The target is an ABC transporter Uup C-terminal domain-containing protein from Rubrobacteraceae.

Target sequence: MEREGPEVRAGKERRMAMAEEIRKLELVRDRLRGVEEIAQTYPEGHDMRTRLDDLHLERVISAVEEELRDLWDRTLHPRGT

Starting antibody Fv (heavy chain H:, light chain L:, each numbered sequentially): VH: QVQLVQSGAEVKKPGASVKVSCKASGYTFTNRKMHWVRQAPGQGLEWIGKIKPYNGETHFNQKFEDRATLTVDRSTSTVYMELSSLRSEDTAVYYCAKDKYDNLDYWGQGTTVTVSS VL: DIQMTQSPSSLSASVGDRVTITCRTSGNVRNYLAWYQQKPGKAPKLLIYNANKLQDAVPSRFSGSGSGTDYTLTISSLQPEDFATYYCQHNMYLPYTFGGGTKVEIK

Predicted starting complex, target first:
Amino acid sequence: MEREGPEVRAGKERRMAMAEEIRKLELVRDRLRGVEEIAQTYPEGHDMRTRLDDLHLERVISAVEEELRDLWDRTLHPRGT
Amino acid sequence: QVQLVQSGAEVKKPGASVKVSCKASGYTFTNRKMHWVRQAPGQGLEWIGKIKPYNGETHFNQKFEDRATLTVDRSTSTVYMELSSLRSEDTAVYYCAKDKYDNLDYWGQGTTVTVSS
Amino acid sequence: DIQMTQSPSSLSASVGDRVTITCRTSGNVRNYLAWYQQKPGKAPKLLIYNANKLQDAVPSRFSGSGSGTDYTLTISSLQPEDFATYYCQHNMYLPYTFGGGTKVEIK
């Protein structure tokens, strides 16, 4: 009876952890986009629109998008090569 | 209502430079990137680059990186695209477009740049 | 660079027809894909972003689908005002390349 080696099992665990991190960040991105879309239903010049624009949600969403692209790039070029 | 108004048509000779302006209104200017896209006569669309108005950071299609410059004037909510060392192949309509998560949700009217001897 | 292949390059259809346009990408763009409509002499207009999200004020007869390297724009019932050229664009990796376009003509 032969089992997977520790290196094969460690590789599978790293891929599963990366996939879960990507899934969580995709959810964060989708939720932040939803919040930003609701904020934009306030008309231009409305007091709440001005306050919400000062939160810079678009910058936060952009940062999450960049992290997702980095993580996807890492799945194409795994560490330890 | 978002509006992007570009400067007027330009006629240039080979080797010259052109600077196109894009004045934005109807949104918080510093919260959205601005992209530039061109279209040669009878041809498709070509992405040139983008700029973040809040800090001036730029990213370019490598095809244009040596010749294109993007700048902002925050006080007038205006983005500028300069293309140097013009060739006849640079004859095109140049568009600015507002960012929405790297999608182009509102476009300027276009600026025709003609490069001829 | 990601290459974008649209098909067909042109088509003719009647008012009321269902129209399908495809965009194939040379690498996985993970739904970072948009569809634009351009009428003669006008700037492009965003229809669909993130592969399947309808832009504000775009009629619901437009829809987007697909994933990975294969994406589709569908017009469920073609209207006279839908005469235009349609472009896909990815925004996954720099540079953000466009497809070659699909010209839709009304019979």

All structures and binding effects here are computed, and would need to be confirmed by experiment.

The first variant combined H:N31->T and L:Y32->D, and predicted binding was much weaker. In CDR-H1, H:N31 had hydrogen-bonded to the target's H56 and D53 backbone. In CDR-L1, L:Y32 had hydrogen-bonded to target R29 and E65 while resting against E65 and R69. The variant could not be placed reliably. Threonine may lack asparagine's reach, and aspartate would trade a ring for a negative charge near E65, but either replacement could have been responsible.

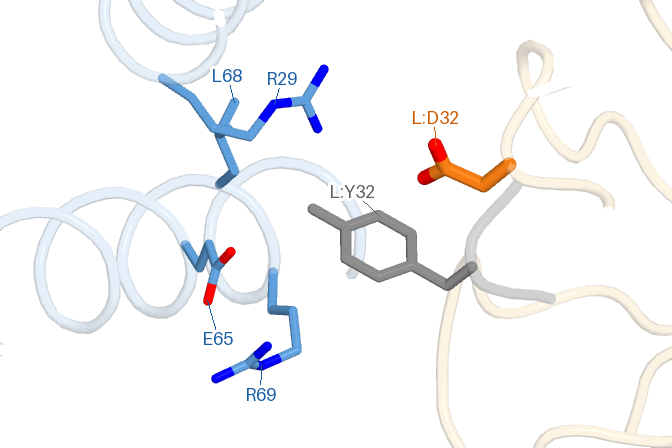
L:Y32->D beside target R29, E65, L68 and R69, with the old side chain gray, the new one orange and target residues blue. Only one of the repeated predictions is pictured each time, with dashes for its possible hydrogen bonds; only those that persist from model to model count as bonds in the text.

H:R32->H with H:Y54->W outperformed the starting design in silico and became the incumbent. Histidine gave up the arginine's salt bridge to target E36 but still lay against E58. In CDR-H2, tryptophan covered target R59 as tyrosine had, and its broader ring plausibly suits arginine's flat, charged end. New hydrogen bonds linked H:N31 and the H:T30 backbone to R59, and H:K33 to target S62, although H:Y101 lost its packing with target R33. Neither replacement could be credited alone.

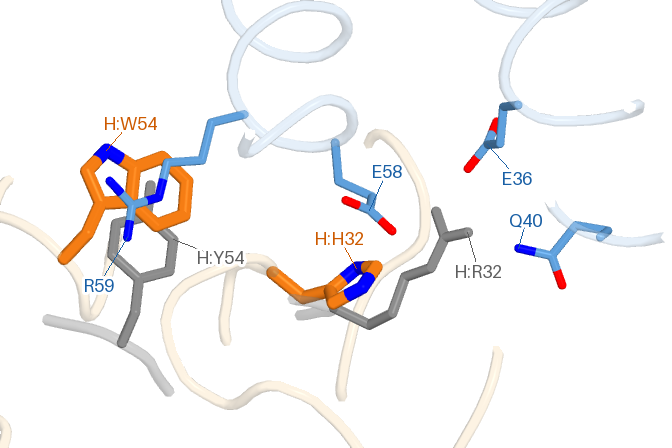
H:R32->H and H:Y54->W with target E36, Q40, E58 and R59.

Pairing H:W54->K with L:R30->H gave a far poorer predicted binder, with no dependable binding arrangement. H:W54 had packed against target R59, and L:R30, in CDR-L1, against target W72. Both were arginine-aromatic pairings, which can be favorable. Lysine might repel R59 and histidine might cover W72 less well, but this variant could not separate the two effects.

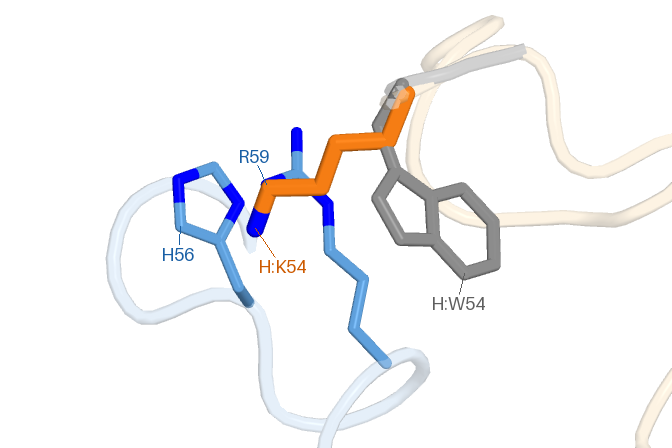
H:W54->K laid onto the earlier design's pose, near target H56 and R59.

H:K52->R, in CDR-H2, was expected to hurt binding badly. Arginine kept the lysine's salt bridge to target E66, but its surroundings changed. H:K50 gained a bridge to E66 while H:K33 lost its own, the acidic H:D102 came close to E66, and H:N31 lost its hydrogen bond to target R59. The bulkier arginine may have disturbed this polar network despite carrying the same charge.

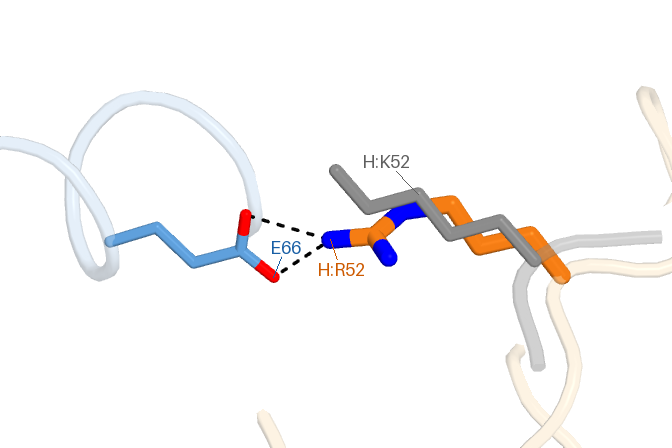
H:K52->R next to target E66.

With H:K33->R and L:Y32->F, predicted binding fell sharply, and modelling found no convincing complex. H:K33, in CDR-H1, had hydrogen-bonded to target S62 and formed a salt bridge with E66, where arginine might fit poorly. Phenylalanine kept the ring of L:Y32 but lacked the hydroxyl for hydrogen bonding to target R29 and E65. Each explanation remained tentative.

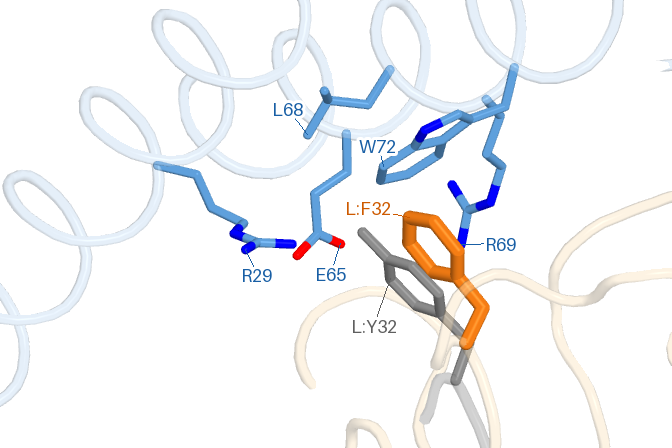
L:Y32->F among target R29, E65, L68, R69 and W72.

A variant carrying H:N31->Y and L:N91->S underperformed by a wide margin in silico. Its placement was too uncertain to read new contacts. H:N31 had hydrogen-bonded to target D53, H56 and R59, a site that a large ring might crowd. L:N91, in CDR-L3, had bonded to target R69 through its backbone, which serine could in principle also do. Suspicion therefore leaned toward the tyrosine, without proof.

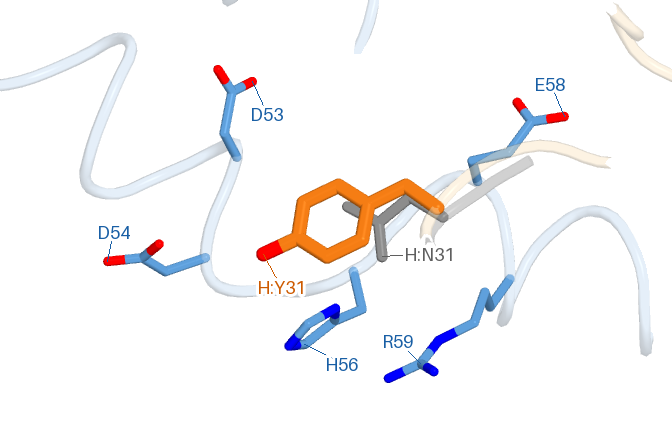
H:N31->Y with target D53, D54, H56, E58 and R59.

H:K100->R, in CDR-H3, made predicted binding stronger and was carried into the new incumbent. The lysine had made no lasting contact, whereas arginine formed a salt bridge with target E36, the partner H:R32 had once held. Its longer reach and forked tip probably suited that carboxylate. H:Y101 also regained its packing with target R33, and the improvement came despite H:D102 approaching the similarly charged target E66.

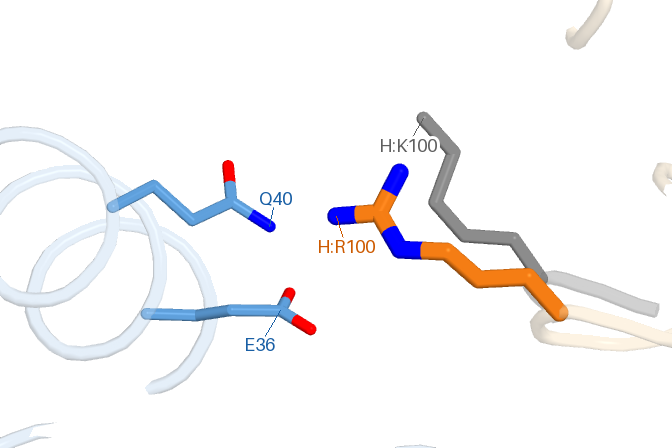
H:K100->R with target E36 and Q40.

On its own, H:N31->L produced a much poorer predicted binder that had no trustworthy pose. Leucine is close to asparagine in size, but its side chain cannot hydrogen-bond to the target's H56, R59 or D53 backbone. This suggested that the polar amide mattered, and that merely filling the space was not enough.

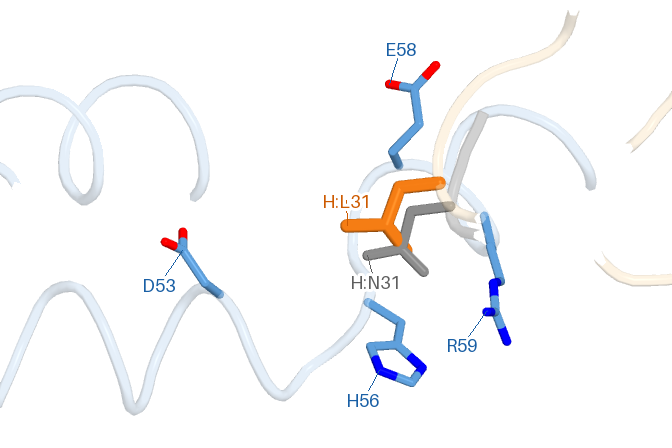
H:N31->L beside target D53, H56, E58 and R59.

H:W54->K was then tried alone, and it severely underperformed the incumbent in silico. The model again failed to settle on a complex. Removing the ring that covered target R59 and putting a positive charge there likely turned a favorable contact into a repulsive one. The earlier drop with this lysine could thus be explained without blaming L:R30->H.

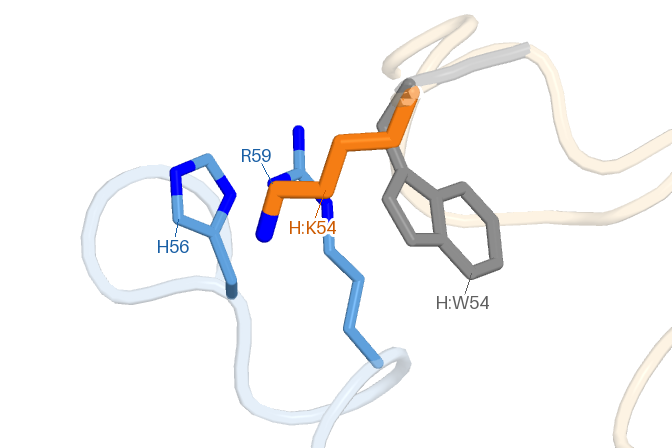
H:W54->K overlaid on the earlier design's pose, with target H56 and R59.

L:Y93->G, in CDR-L3, left predicted binding about the same, so the incumbent stayed. Tyrosine had leaned on target D73 and L76, while glycine made no steady contact. Elsewhere, H:K50 gained a salt bridge to target E66, and H:D102 packed against target R69. Either the ring contributed little or those gains offset its loss.

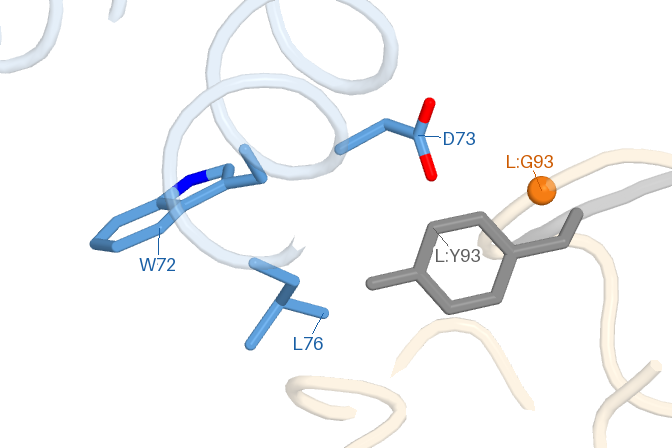
L:Y93->G near target W72, D73 and L76.

H:K33->Q was expected neither to help nor to hurt appreciably, and was not kept. Glutamine only grazed target S62 and E66, giving up the lysine's hydrogen bond and salt bridge. Meanwhile L:N91 gained a hydrogen bond to target R69, and H:D102 no longer sat close to E66. The lysine's contacts appeared dispensable, perhaps because these shifts compensated.

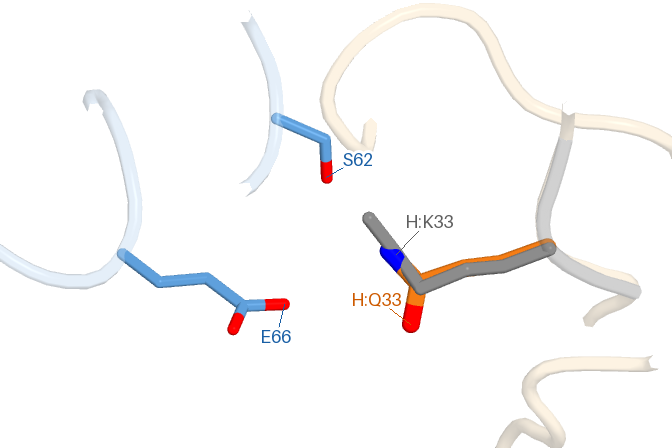
H:K33->Q with target S62 and E66.

Predicted binding was far weaker with H:N31->Q and L:R30->W, and no reliable pose emerged. Glutamine preserved the amide but extended it by a carbon, possibly misaligning the hydrogen bonds to target D53, H56 and R59. Tryptophan replaced the arginine lying against target W72 with a bulky, uncharged ring. The damage could not be assigned to either, though every variant altering H:N31 had fared badly.

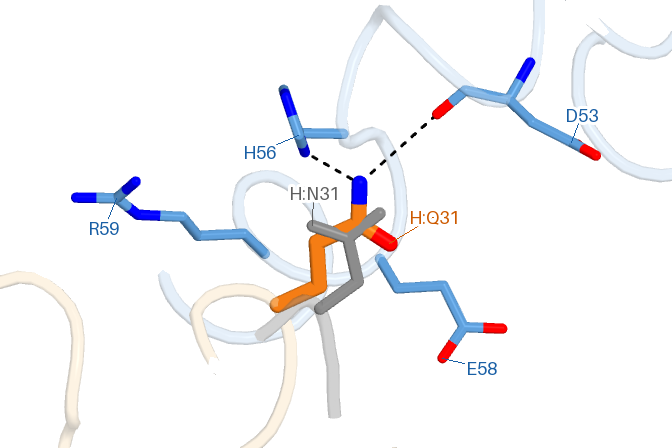
H:N31->Q among target D53, H56, E58 and R59.

L:Y93->I performed on a par with the incumbent in silico and was set aside. Isoleucine still packed against target D73 but no longer against L76, and H:K50 again picked up a salt bridge to target E66. Together with the glycine result, this suggested a tolerant position.

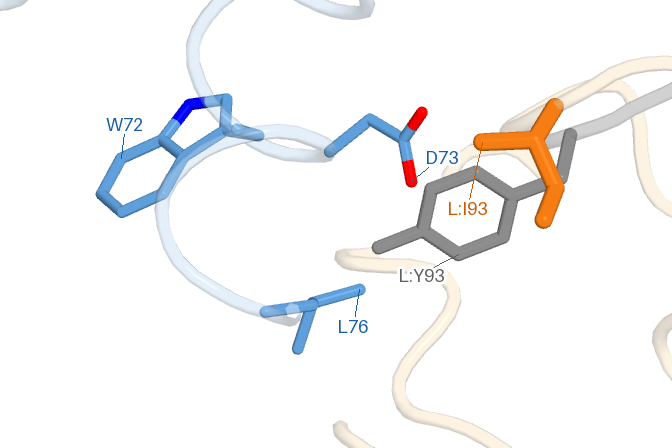
L:Y93->I beside target W72, D73 and L76.

H:T30->K plus L:N50->Y made a poorer predicted binder. In CDR-H1, lysine kept the backbone hydrogen bond to target R59 but exchanged threonine's side-chain bond for a nearby like charge. In CDR-L2, asparagine had only brushed target R33, and tyrosine did little more with R29 and R33. H:Y101 also lost packing against target E36, E58 and S62. Repulsion from R59 was a plausible cause, though it was not isolated.

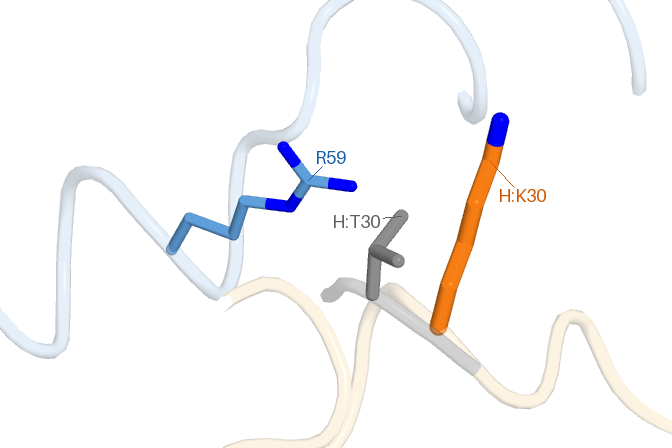
H:T30->K next to target R59.

H:Y101->R, in CDR-H3, outperformed the incumbent in silico and was adopted. Tyrosine had packed against target R33, E36, E58, I61 and S62 and hydrogen-bonded to E36. Arginine retained the packing with E36, E58 and I61, formed salt bridges to both glutamates, and added a backbone hydrogen bond to E58. On the light chain, L:Y32 gained packing with target W72, and L:M92 a backbone bond to R69. Matching the acidic patch apparently outweighed the costs: H:D99 came near E58, H:T30 lost its side-chain bond to target R59, and H:K33 lost its bridge to target E66, although H:D102 also ceased to crowd E66.

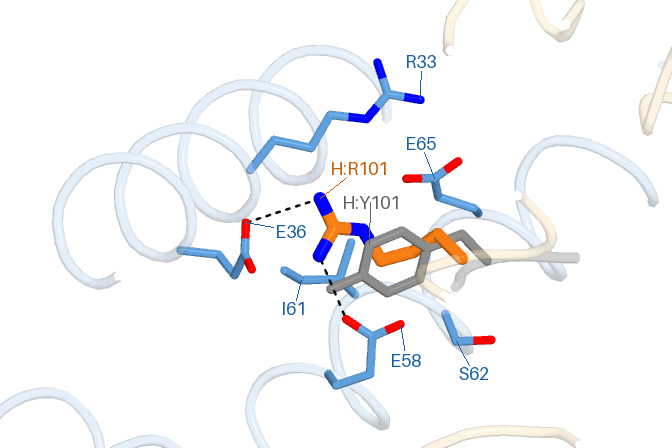
H:Y101->R among target R33, E36, E58, I61, S62 and E65.

The best design overall carried H:R32->H, H:Y54->W, H:K100->R and H:Y101->R. It was a far better predicted binder than the starting antibody, with a confidently modelled interface.

Final sequence: VH: QVQLVQSGAEVKKPGASVKVSCKASGYTFTNHKMHWVRQAPGQGLEWIGKIKPWNGETHFNQKFEDRATLTVDRSTSTVYMELSSLRSEDTAVYYCAKDRRDNLDYWGQGTTVTVSS VL: DIQMTQSPSSLSASVGDRVTITCRTSGNVRNYLAWYQQKPGKAPKLLIYNANKLQDAVPSRFSGSGSGTDYTLTISSLQPEDFATYYCQHNMYLPYTFGGGTKVEIK

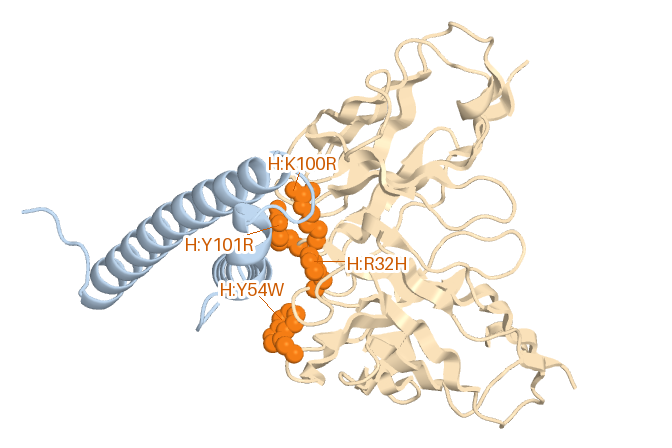
The whole final complex, with the target pale blue, the binder pale orange and side chains differing from the start as orange spheres.

For this target, the predictions favored arginines at H:100 and H:101 facing the acidic patch of E36 and E58, with histidine at H:32 packing against E58. Around the target's R59 they favored an aromatic ring at H:54 and neutral hydrogen-bonding groups, especially H:N31, which also engaged D53 and H56. Target E66 was better served by lysine than arginine at H:52.

The favored designs also kept L:Y32 against target R29, E65 and R69, L:R30 against W72, and H:D102 and the CDR-L3 backbone bonded to R69, although none of these contacts was tested in isolation. L:93 tolerated smaller side chains and H:33 accepted glutamine, without predicted benefit. The predictions argued against placing lysine beside R59, replacing H:N31, or assuming that a same-charge replacement would be harmless.